A leucine in a helix near the N-terminus stood out at this site on a barstar (barnase inhibitor) domain-containing protein from Streptomyces: several side chains of the starting nanobody converged on it. All structures and binding effects described here were computed by a structure prediction model, and none was measured at the bench.

Target sequence: MSDGTLAEVLGEGGWVHIELDLSGVVAKPGFMDRCARALTLPDYFGRNWDALADCLTDLSWAPPVRGRLVVITGWQEFARSVPHDWGMAQDVFAEAVDHWRGTETEFQVVLALGGSS

Starting nanobody: QVQLQESGGGLVQAGGSLRLSCAASGRTDSIYISGWFRQAPGTEREFVAAIFWSGGSTYYADSVKGRFTISIDKAKNTVYLQMNSLKPEDTAVYYCAALAFEDGGHPEEYWGQGTQVTVSS

Computed backbone of the complex, before any changes:
Amino acid sequence: MSDGTLAEVLGEGGWVHIELDLSGVVAKPGFMDRCARALTLPDYFGRNWDALADCLTDLSWAPPVRGRLVVITGWQEFARSVPHDWGMAQDVFAEAVDHWRGTETEFQVVLALGGSS
Amino acid sequence: QVQLQESGGGLVQAGGSLRLSCAASGRTDSIYISGWFRQAPGTEREFVAAIFWSGGSTYYADSVKGRFTISIDKAKNTVYLQMNSLKPEDTAVYYCAALAFEDGGHPEEYWGQGTQVTVSS
Repeated sequence: MSDGTLAEVLGEGGWVHIELDLSGVVAKPGFMDRCARALTLPDYFGRNWDALADCLTDLSWAPPVRGRLVVITGWQEFARSVPHDWGMAQDVFAEAVDHWRGTETEFQVVLALGGSS
Repeated sequence: QVQLQESGGGLVQAGGSLRLSCAASGRTDSIYISGWFRQAPGTEREFVAAIFWSGGSTYYADSVKGRFTISIDKAKNTVYLQMNSLKPEDTAVYYCAALAFEDGGHPEEYWGQGTQVTVSS
């Protein structure tokens, strides 16, 4: 396989793409359910902010990868509906990004912006 | 969509340095990874460096590690490639590339038109 595109380079470099689709999510319980499914969180996940932060800074149950790219789509309704919880979510994701920075197991989060600045 | 424009190429002596710029315009808030590729005459395009727009993690081809540095200025929507200790084998057209999410979450890859770098011995 050729290394002719960024997508190919990331895949051959051991990065995995994870879509966190929040379409239709308007409250914390739905958000936690989407996280559990998209990130394949373990059965012991407590579905609260501290539990999510602990899971995202651990990741020991998942196969080892060079890095994880979490792409968050459809998040705008959640952000409008429960802005405090959206702030908490962003803080938790930022903590995970910072925790893994510079390690052999990286963690990145991207917000897909459907045409808004 | 996203438009990319490279600049900063030119002629430089071996051992010298150049900084390439890649200015992004359009839906730049949808870009999540940018990178540089290069192609010399008669060869296939090869990867040089990549950077994540969030967090700033970087990835380099073995042939340029320690000599090239990729960076980003989010305020200017510009990605840079600082090329030090240049060698004649670095001579190529350098292309900026970006991965961006389009409506519906599908990633699309965008490319610039390229800038020539020529390293004389």

Numbering runs sequentially along each chain, without an antibody scheme. That leucine, target L6, lay against binder I33, F37, A97, L99 and E109. Binder Y32 and F101 rested on the target's sheet, CDR2 reached target W15 and Q108, and binder D29 met target L113 in the C-terminal loop. Each variant was made from the running best, initially this nanobody.

The first variant combined Y32W, G35R and A50F. Binder Y32 had rested on target L69 and V110, while G35 and A50 only grazed target L6. Predicted affinity decreased. No reliable pose emerged, so crowding by three larger side chains was only a plausible explanation.

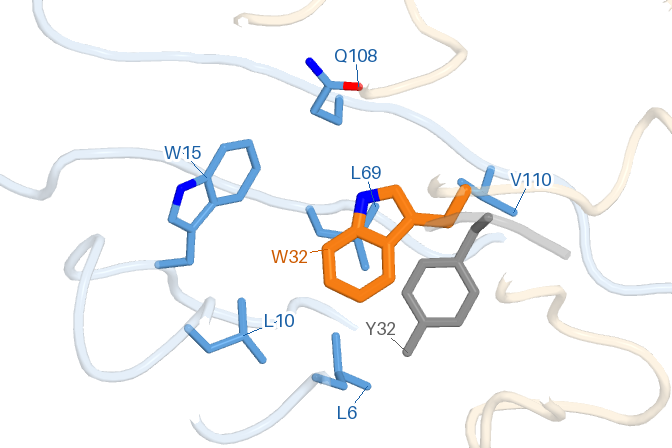
Y32W near target L69 and V110, with the old side chain gray, the new one orange and target residues blue. Only one of the repeated predictions is pictured each time, with dashes for its possible hydrogen bonds; the text follows the consensus of the predictions, so the two can differ.

S34T, S54G and L99I came next. Binder S34 had brushed target L6, S54 had brushed target Q108 and V109, and L99 had leaned on target L6 and A7. Predicted binding was about the same, and the variant was set aside. Isoleucine kept both helix contacts, as might be expected from a similar hydrophobic side chain.

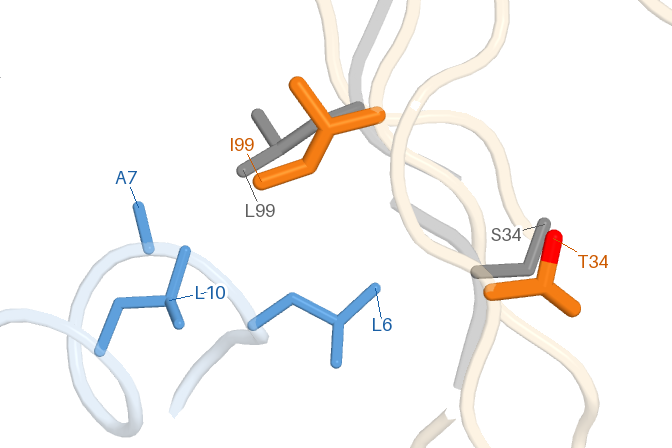
L99I and S34T beside target L6, A7 and L10.

G55S added a hydroxyl where the binder's glycine had lightly touched target R101 and Q108. Predicted affinity held level, so glycine stayed. The new serine hydrogen-bonded to target Q108 while binder S57 lost its bond to that residue, suggesting an even trade.

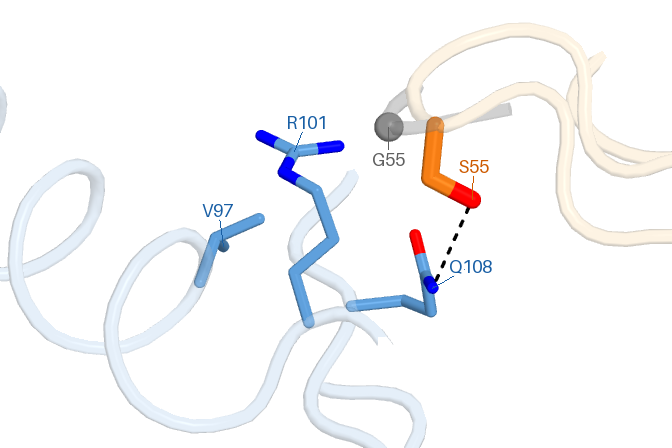
G55S with target V97, R101 and Q108.

S57A removed the binder hydroxyl that had hydrogen-bonded to target E106 and Q108. The variant was predicted to bind about equally well and was not kept. Alanine made only glancing contact with either residue, so those bonds probably offered little over hydrogen bonding with water.

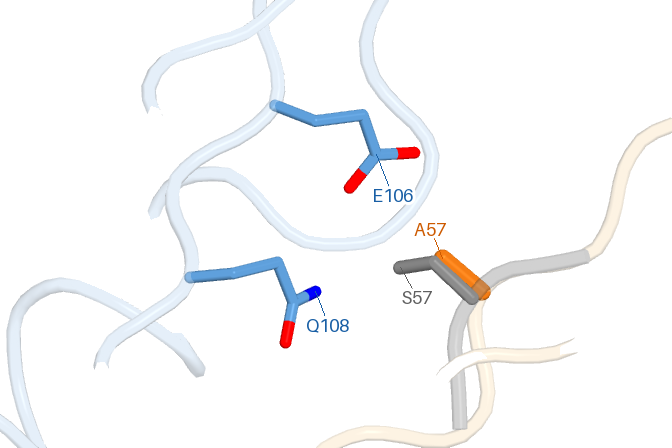
S57A facing target E106 and Q108.

S34L enlarged a CDR1 residue at the fringe of target L6. Predicted affinity was essentially unchanged, as was the running best. Leucine still hardly reached target L6, and new contacts from binder D103 to target G114 and G115 brought no evident benefit.

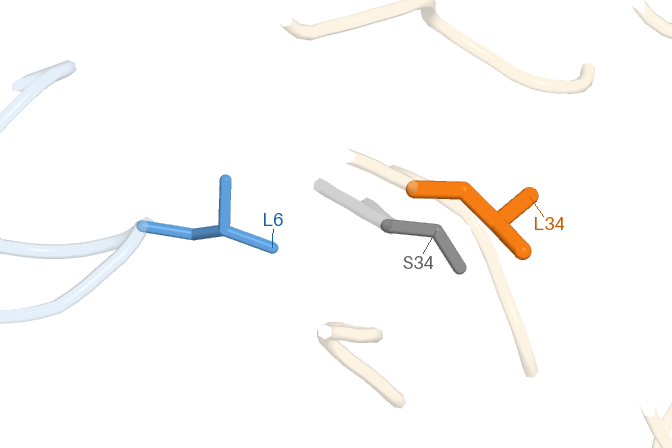
S34L next to target L6.

D103N neutralized a CDR3 side chain that had skimmed target G114. It made no appreciable difference to predicted binding and was not adopted. Asparagine lay loosely by target L113 and G114, where the charge seemed to matter little.

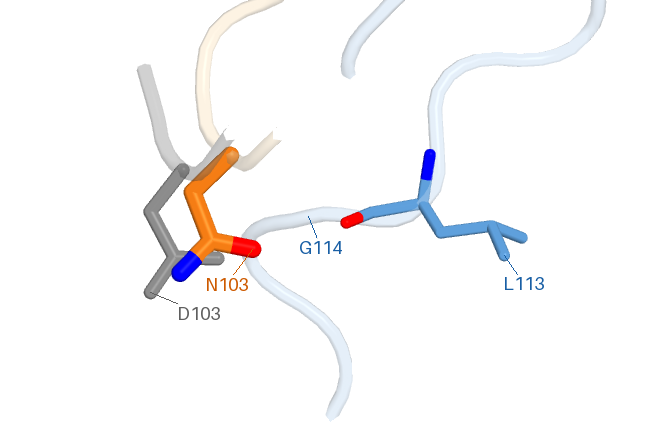
D103N near target L113 and G114.

D29L, F52Y and G105D altered all three CDRs. Binder D29 had contacted target L113, F52 had nestled among target L10, W15 and Q108, and G105 had grazed target T73. This variant was predicted to bind worse and could not be placed with confidence. A hydroxyl in the largely hydrophobic surroundings of binder position 52 may have been costly, but no mutation was isolated.

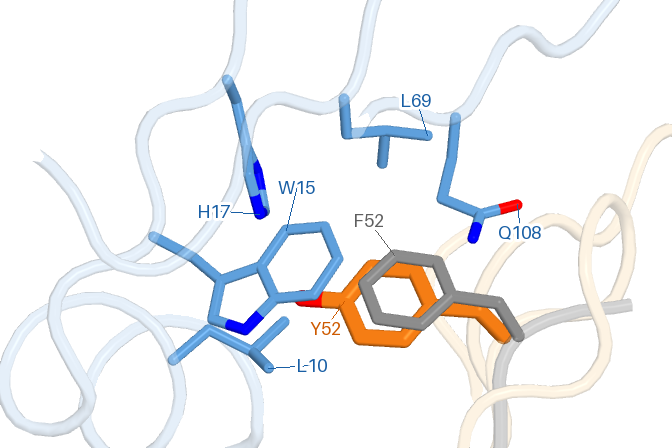
F52Y among target L10, W15 and Q108.

S57Y was paired with E109I. Binder S57 had bonded to target E106 and Q108, while E109 had lain against target T5 and L6 and hydrogen-bonded to the L6 backbone. Predicted affinity decreased sharply, with no dependable pose. An isoleucine side chain cannot make that bond, a likely cost, although tyrosine might also have been too large where alanine had fitted.

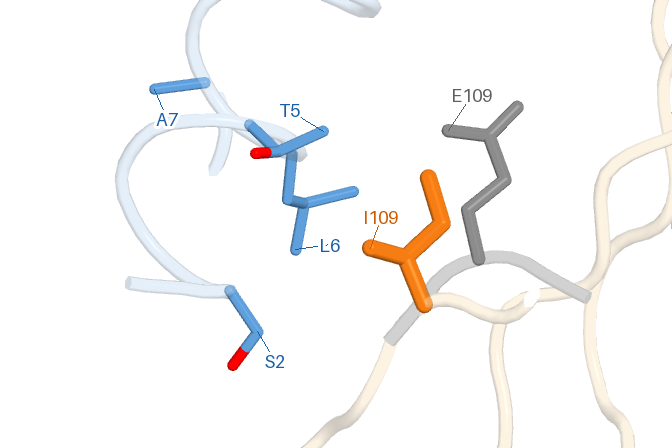
E109I beside target T5, L6 and A7.

G55A and G105K replaced two binder glycines, the former just touching target R101 and Q108 and the latter target T73. Predicted binding stayed similar, and the starting design remained the running best. Lysine only brushed target E19, apparently too loosely for a useful salt bridge. Binder Y59 gained a hydrogen bond to target W15, while binder F101 lost contact with target V110.

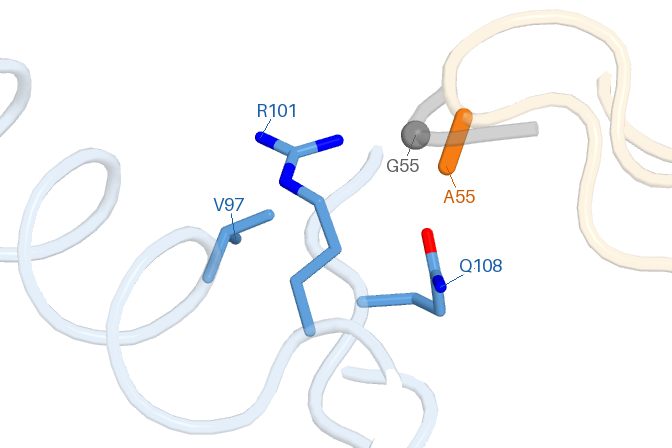
G55A with target V97, R101 and Q108.

A97V and L99N changed two CDR3 residues that had sat against target L6, with L99 also reaching target A7. Predicted affinity increased, and this became the running best. Both new residues contacted target L6, though binder E109 no longer packed against it. Binder F101 gained target L69, and binder E102 formed a backbone hydrogen bond with target G114. Valine may have filled space around the target leucine, or asparagine may have let CDR3 settle differently.

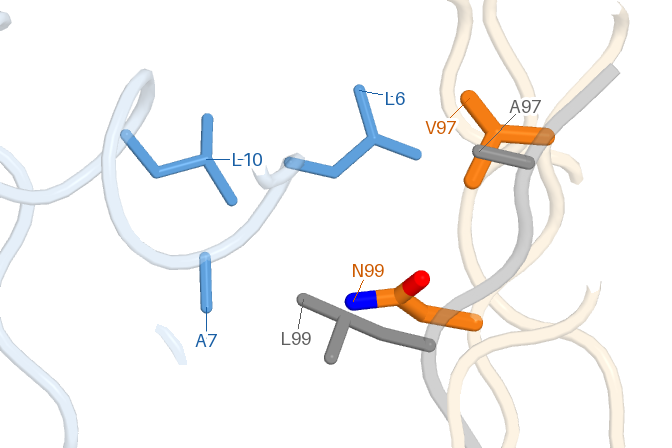
L99N and A97V against target L6, A7 and L10.

G35K and F101M followed. Binder G35 had scarcely touched target L6, whereas F101 had covered target H17, L69, V71, V110 and A112 and shared a backbone hydrogen bond with target L113. The pair was predicted to bind far worse and gave no trustworthy pose. Either a long, charged side chain near target L6 or the loss of a broad aromatic contact could have been responsible.

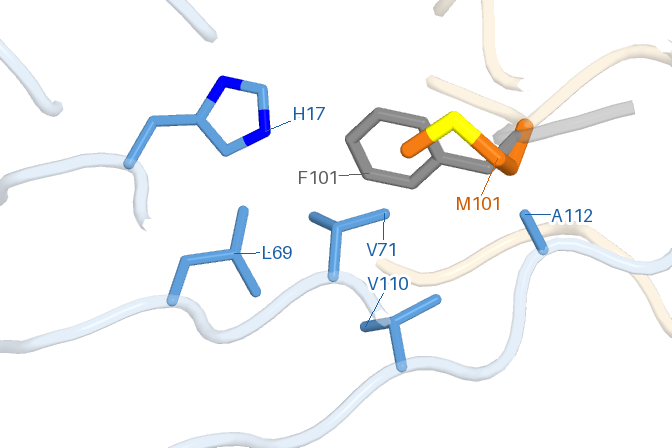
F101M laid onto the earlier design's pose, with target H17, L69, V71, V110 and A112.

Another variant carried D29E, F101Y and D103N. Binder D29 had rested on target L113, F101 had occupied the sheet patch around target V71, and D103 had skimmed target G114 and G115. It was predicted to bind better, and all three mutations were carried forward. Tyrosine kept much of the ring's packing and hydrogen-bonded to target H17, while binder E29 stayed on target L113. A backbone bond from binder G104 to target L113 replaced that from binder E102 to target G114. The tyrosine hydroxyl was a plausible contributor, since D103N alone had been neutral earlier, but its share was not isolated.

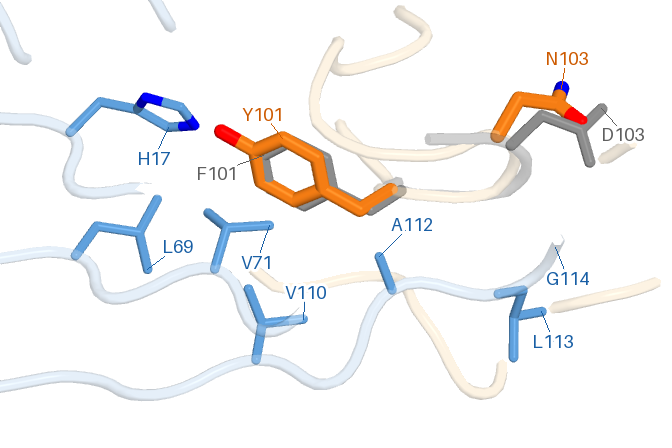
F101Y and D103N with target H17, V71, V110, L113 and G114.

S30N, S34M and G35R reworked CDR1, where S30 had contacted target L113 and the other two had bordered target L6. A large decrease in predicted affinity followed, leaving the pose uncertain. Every variant with arginine or lysine at binder position 35 had now fared badly, which suggested little room for a long cation there, though each had carried other mutations.

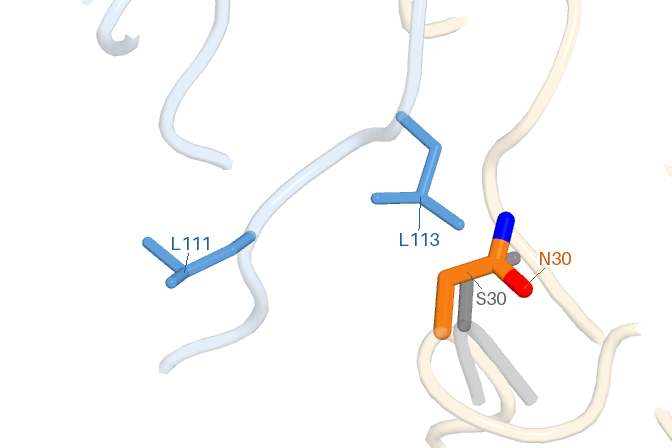
S30N near target L111 and L113.

E102K and G104L were tried together. Binder E102 had grazed target L113 and G114, and G104 had bonded to the backbone of target L113. Predicted affinity decreased. The lysine made a backbone bond with target G114, and the leucine reached target E19 and T73 but lacked glycine's bond. Glycine's flexibility may have been needed for that backbone pairing, although the charge reversal could also have hurt.

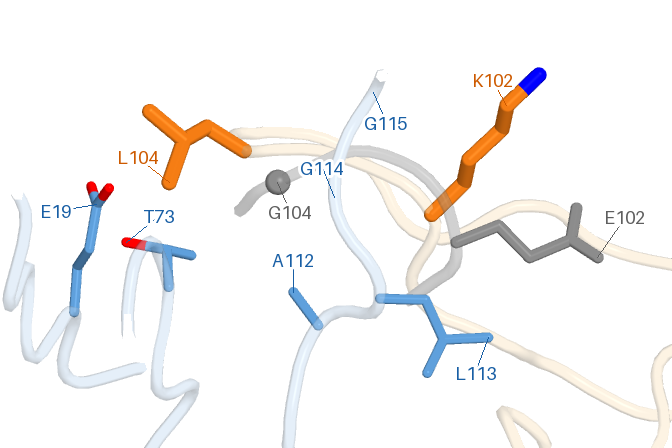
G104L and E102K with target E19, T73, L113 and G114.

R27S and Y59S shortened two binder side chains. R27 had brushed target L113, and Y59 had lain against target W15 and R66, hydrogen-bonding to the latter. Predicted binding was much the same, and the running best stood. Neither serine kept a stable target contact, so the original contacts appeared dispensable.

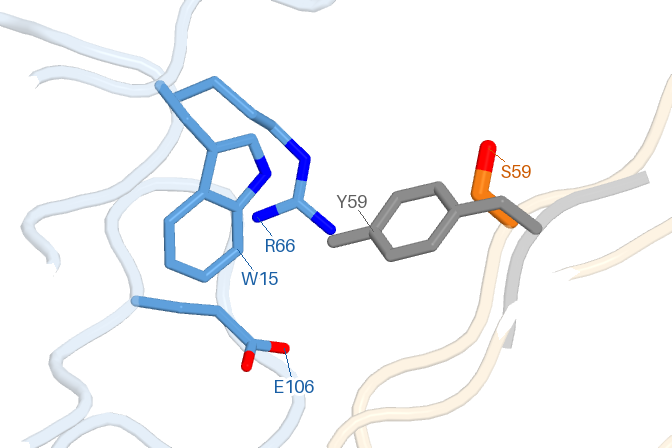
Y59S beside target W15, R66 and E106.

E29D, P107R and E109D formed the next set. Binder E29 had touched target L113, P107 had no consistent contact, and E109 had held target T5 and the backbone of target L6. The result was predicted to bind far worse. Binder D109 kept the hydrogen bond but lost target T5, D29 stayed on target L113, and R107 found no partner. Binder Y101 also lost target V110, and binder G104 its bond to target L113. A shorter acid or the removal of a stiffening proline may have displaced CDR3.

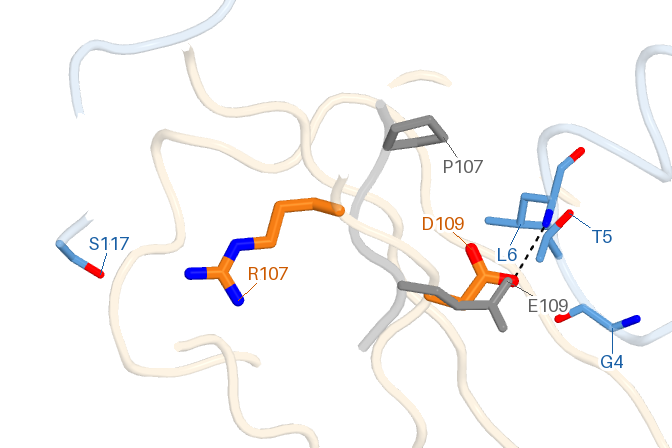
E109D and P107R with target G4, T5, L6 and S117.

G105F put a ring where the binder's glycine had hovered near target H17, E19 and T73. Predicted affinity increased, making this the running best. Phenylalanine lay across target H17, I18, E19 and V71. Binder Y32 also gained target H17, and binder N103 gained a backbone bond to target L113 and contact with target G115. This single mutation probably helped by covering an open stretch of sheet and steadying the neighbouring loop.

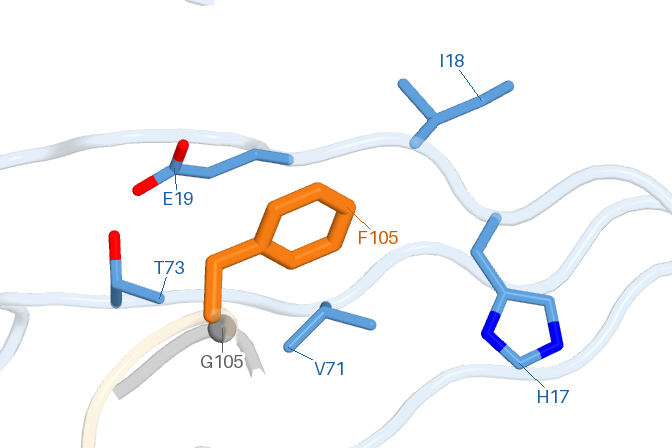
G105F with target H17, I18, E19, V71 and T73.

V97A, G104L and E108Q were then combined. Binder V97 had pressed against target L6, G104 had paired with the backbone of target L113, and E108 had lacked a steady contact. Predicted affinity decreased greatly. Alanine still met target L6, but leucine merely grazed target A112 without the backbone bond, and binder Y32 and Y101 stopped packing against target H17. A disturbed CDR3 seemed likely, perhaps compounded by the smaller residue at position 97.

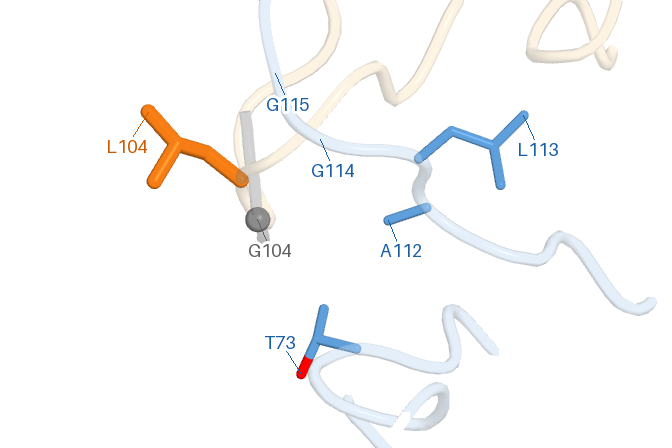
G104L near target T73, A112, L113 and G114.

G104L was also paired with H106N. Binder G104 had made the same bond to target L113, while H106 had no lasting target contact. The variant was predicted to bind worse. Leucine made only faint contacts, neither it nor binder N103 bonded to target L113, and N106 remained unengaged. This again pointed toward a need for glycine at position 104, although G104L was never tested alone.

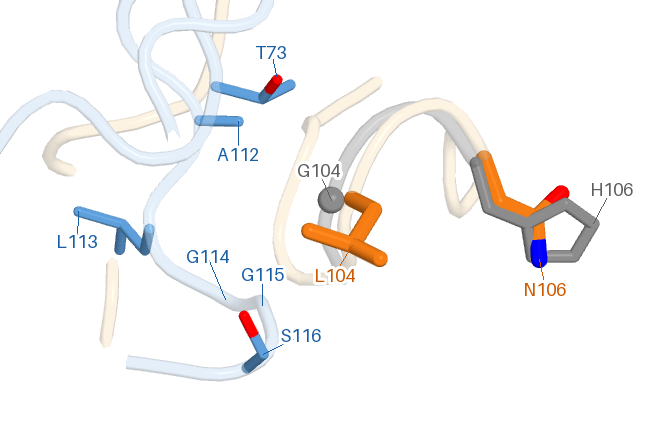
G104L and H106N with target T73, A112, L113, G114 and G115.

The best design overall carried D29E, A97V, L99N, F101Y, D103N and G105F. It was predicted to bind far better than the starting nanobody, with a confidently modelled interface.

Final sequence: QVQLQESGGGLVQAGGSLRLSCAASGRTESIYISGWFRQAPGTEREFVAAIFWSGGSTYYADSVKGRFTISIDKAKNTVYLQMNSLKPEDTAVYYCVANAYENGFHPEEYWGQGTQVTVSS

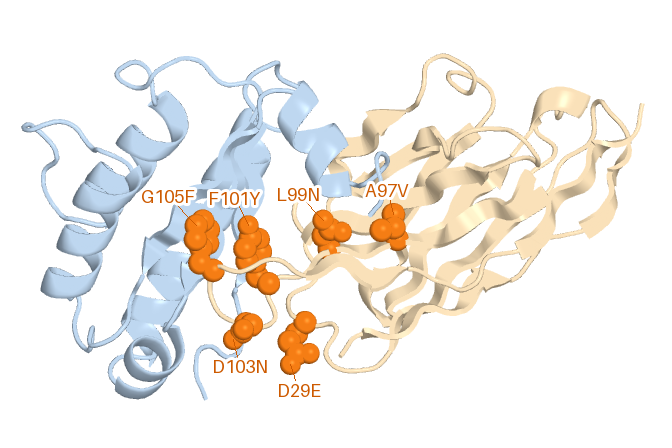
The final complex, with the target pale blue, the binder pale orange and side chains that differ from the start as orange spheres.

The predictions favored a binder that engaged the target's helix, sheet and C-terminal loop together. Around target L6, that meant hydrophobic binder F37 and V97 beside a compact N99, with E109 bonding to the target backbone. On the sheet, they favored aromatic rings: binder F52 by target W15, and Y32, Y101 and F105 around target H17, with F105 the only gain traced to a single mutation. At target L113, they favored backbone hydrogen bonds from binder Y101, N103 and a flexible G104.

Binder positions 34, 54, 55, 57 and 59 each accepted some substitution without predicted gain. The changes to avoid, all inferred from combined mutations, were long cations at binder position 35, loss of the ring at 101, leucine at 104 and replacement of the glutamate at 109.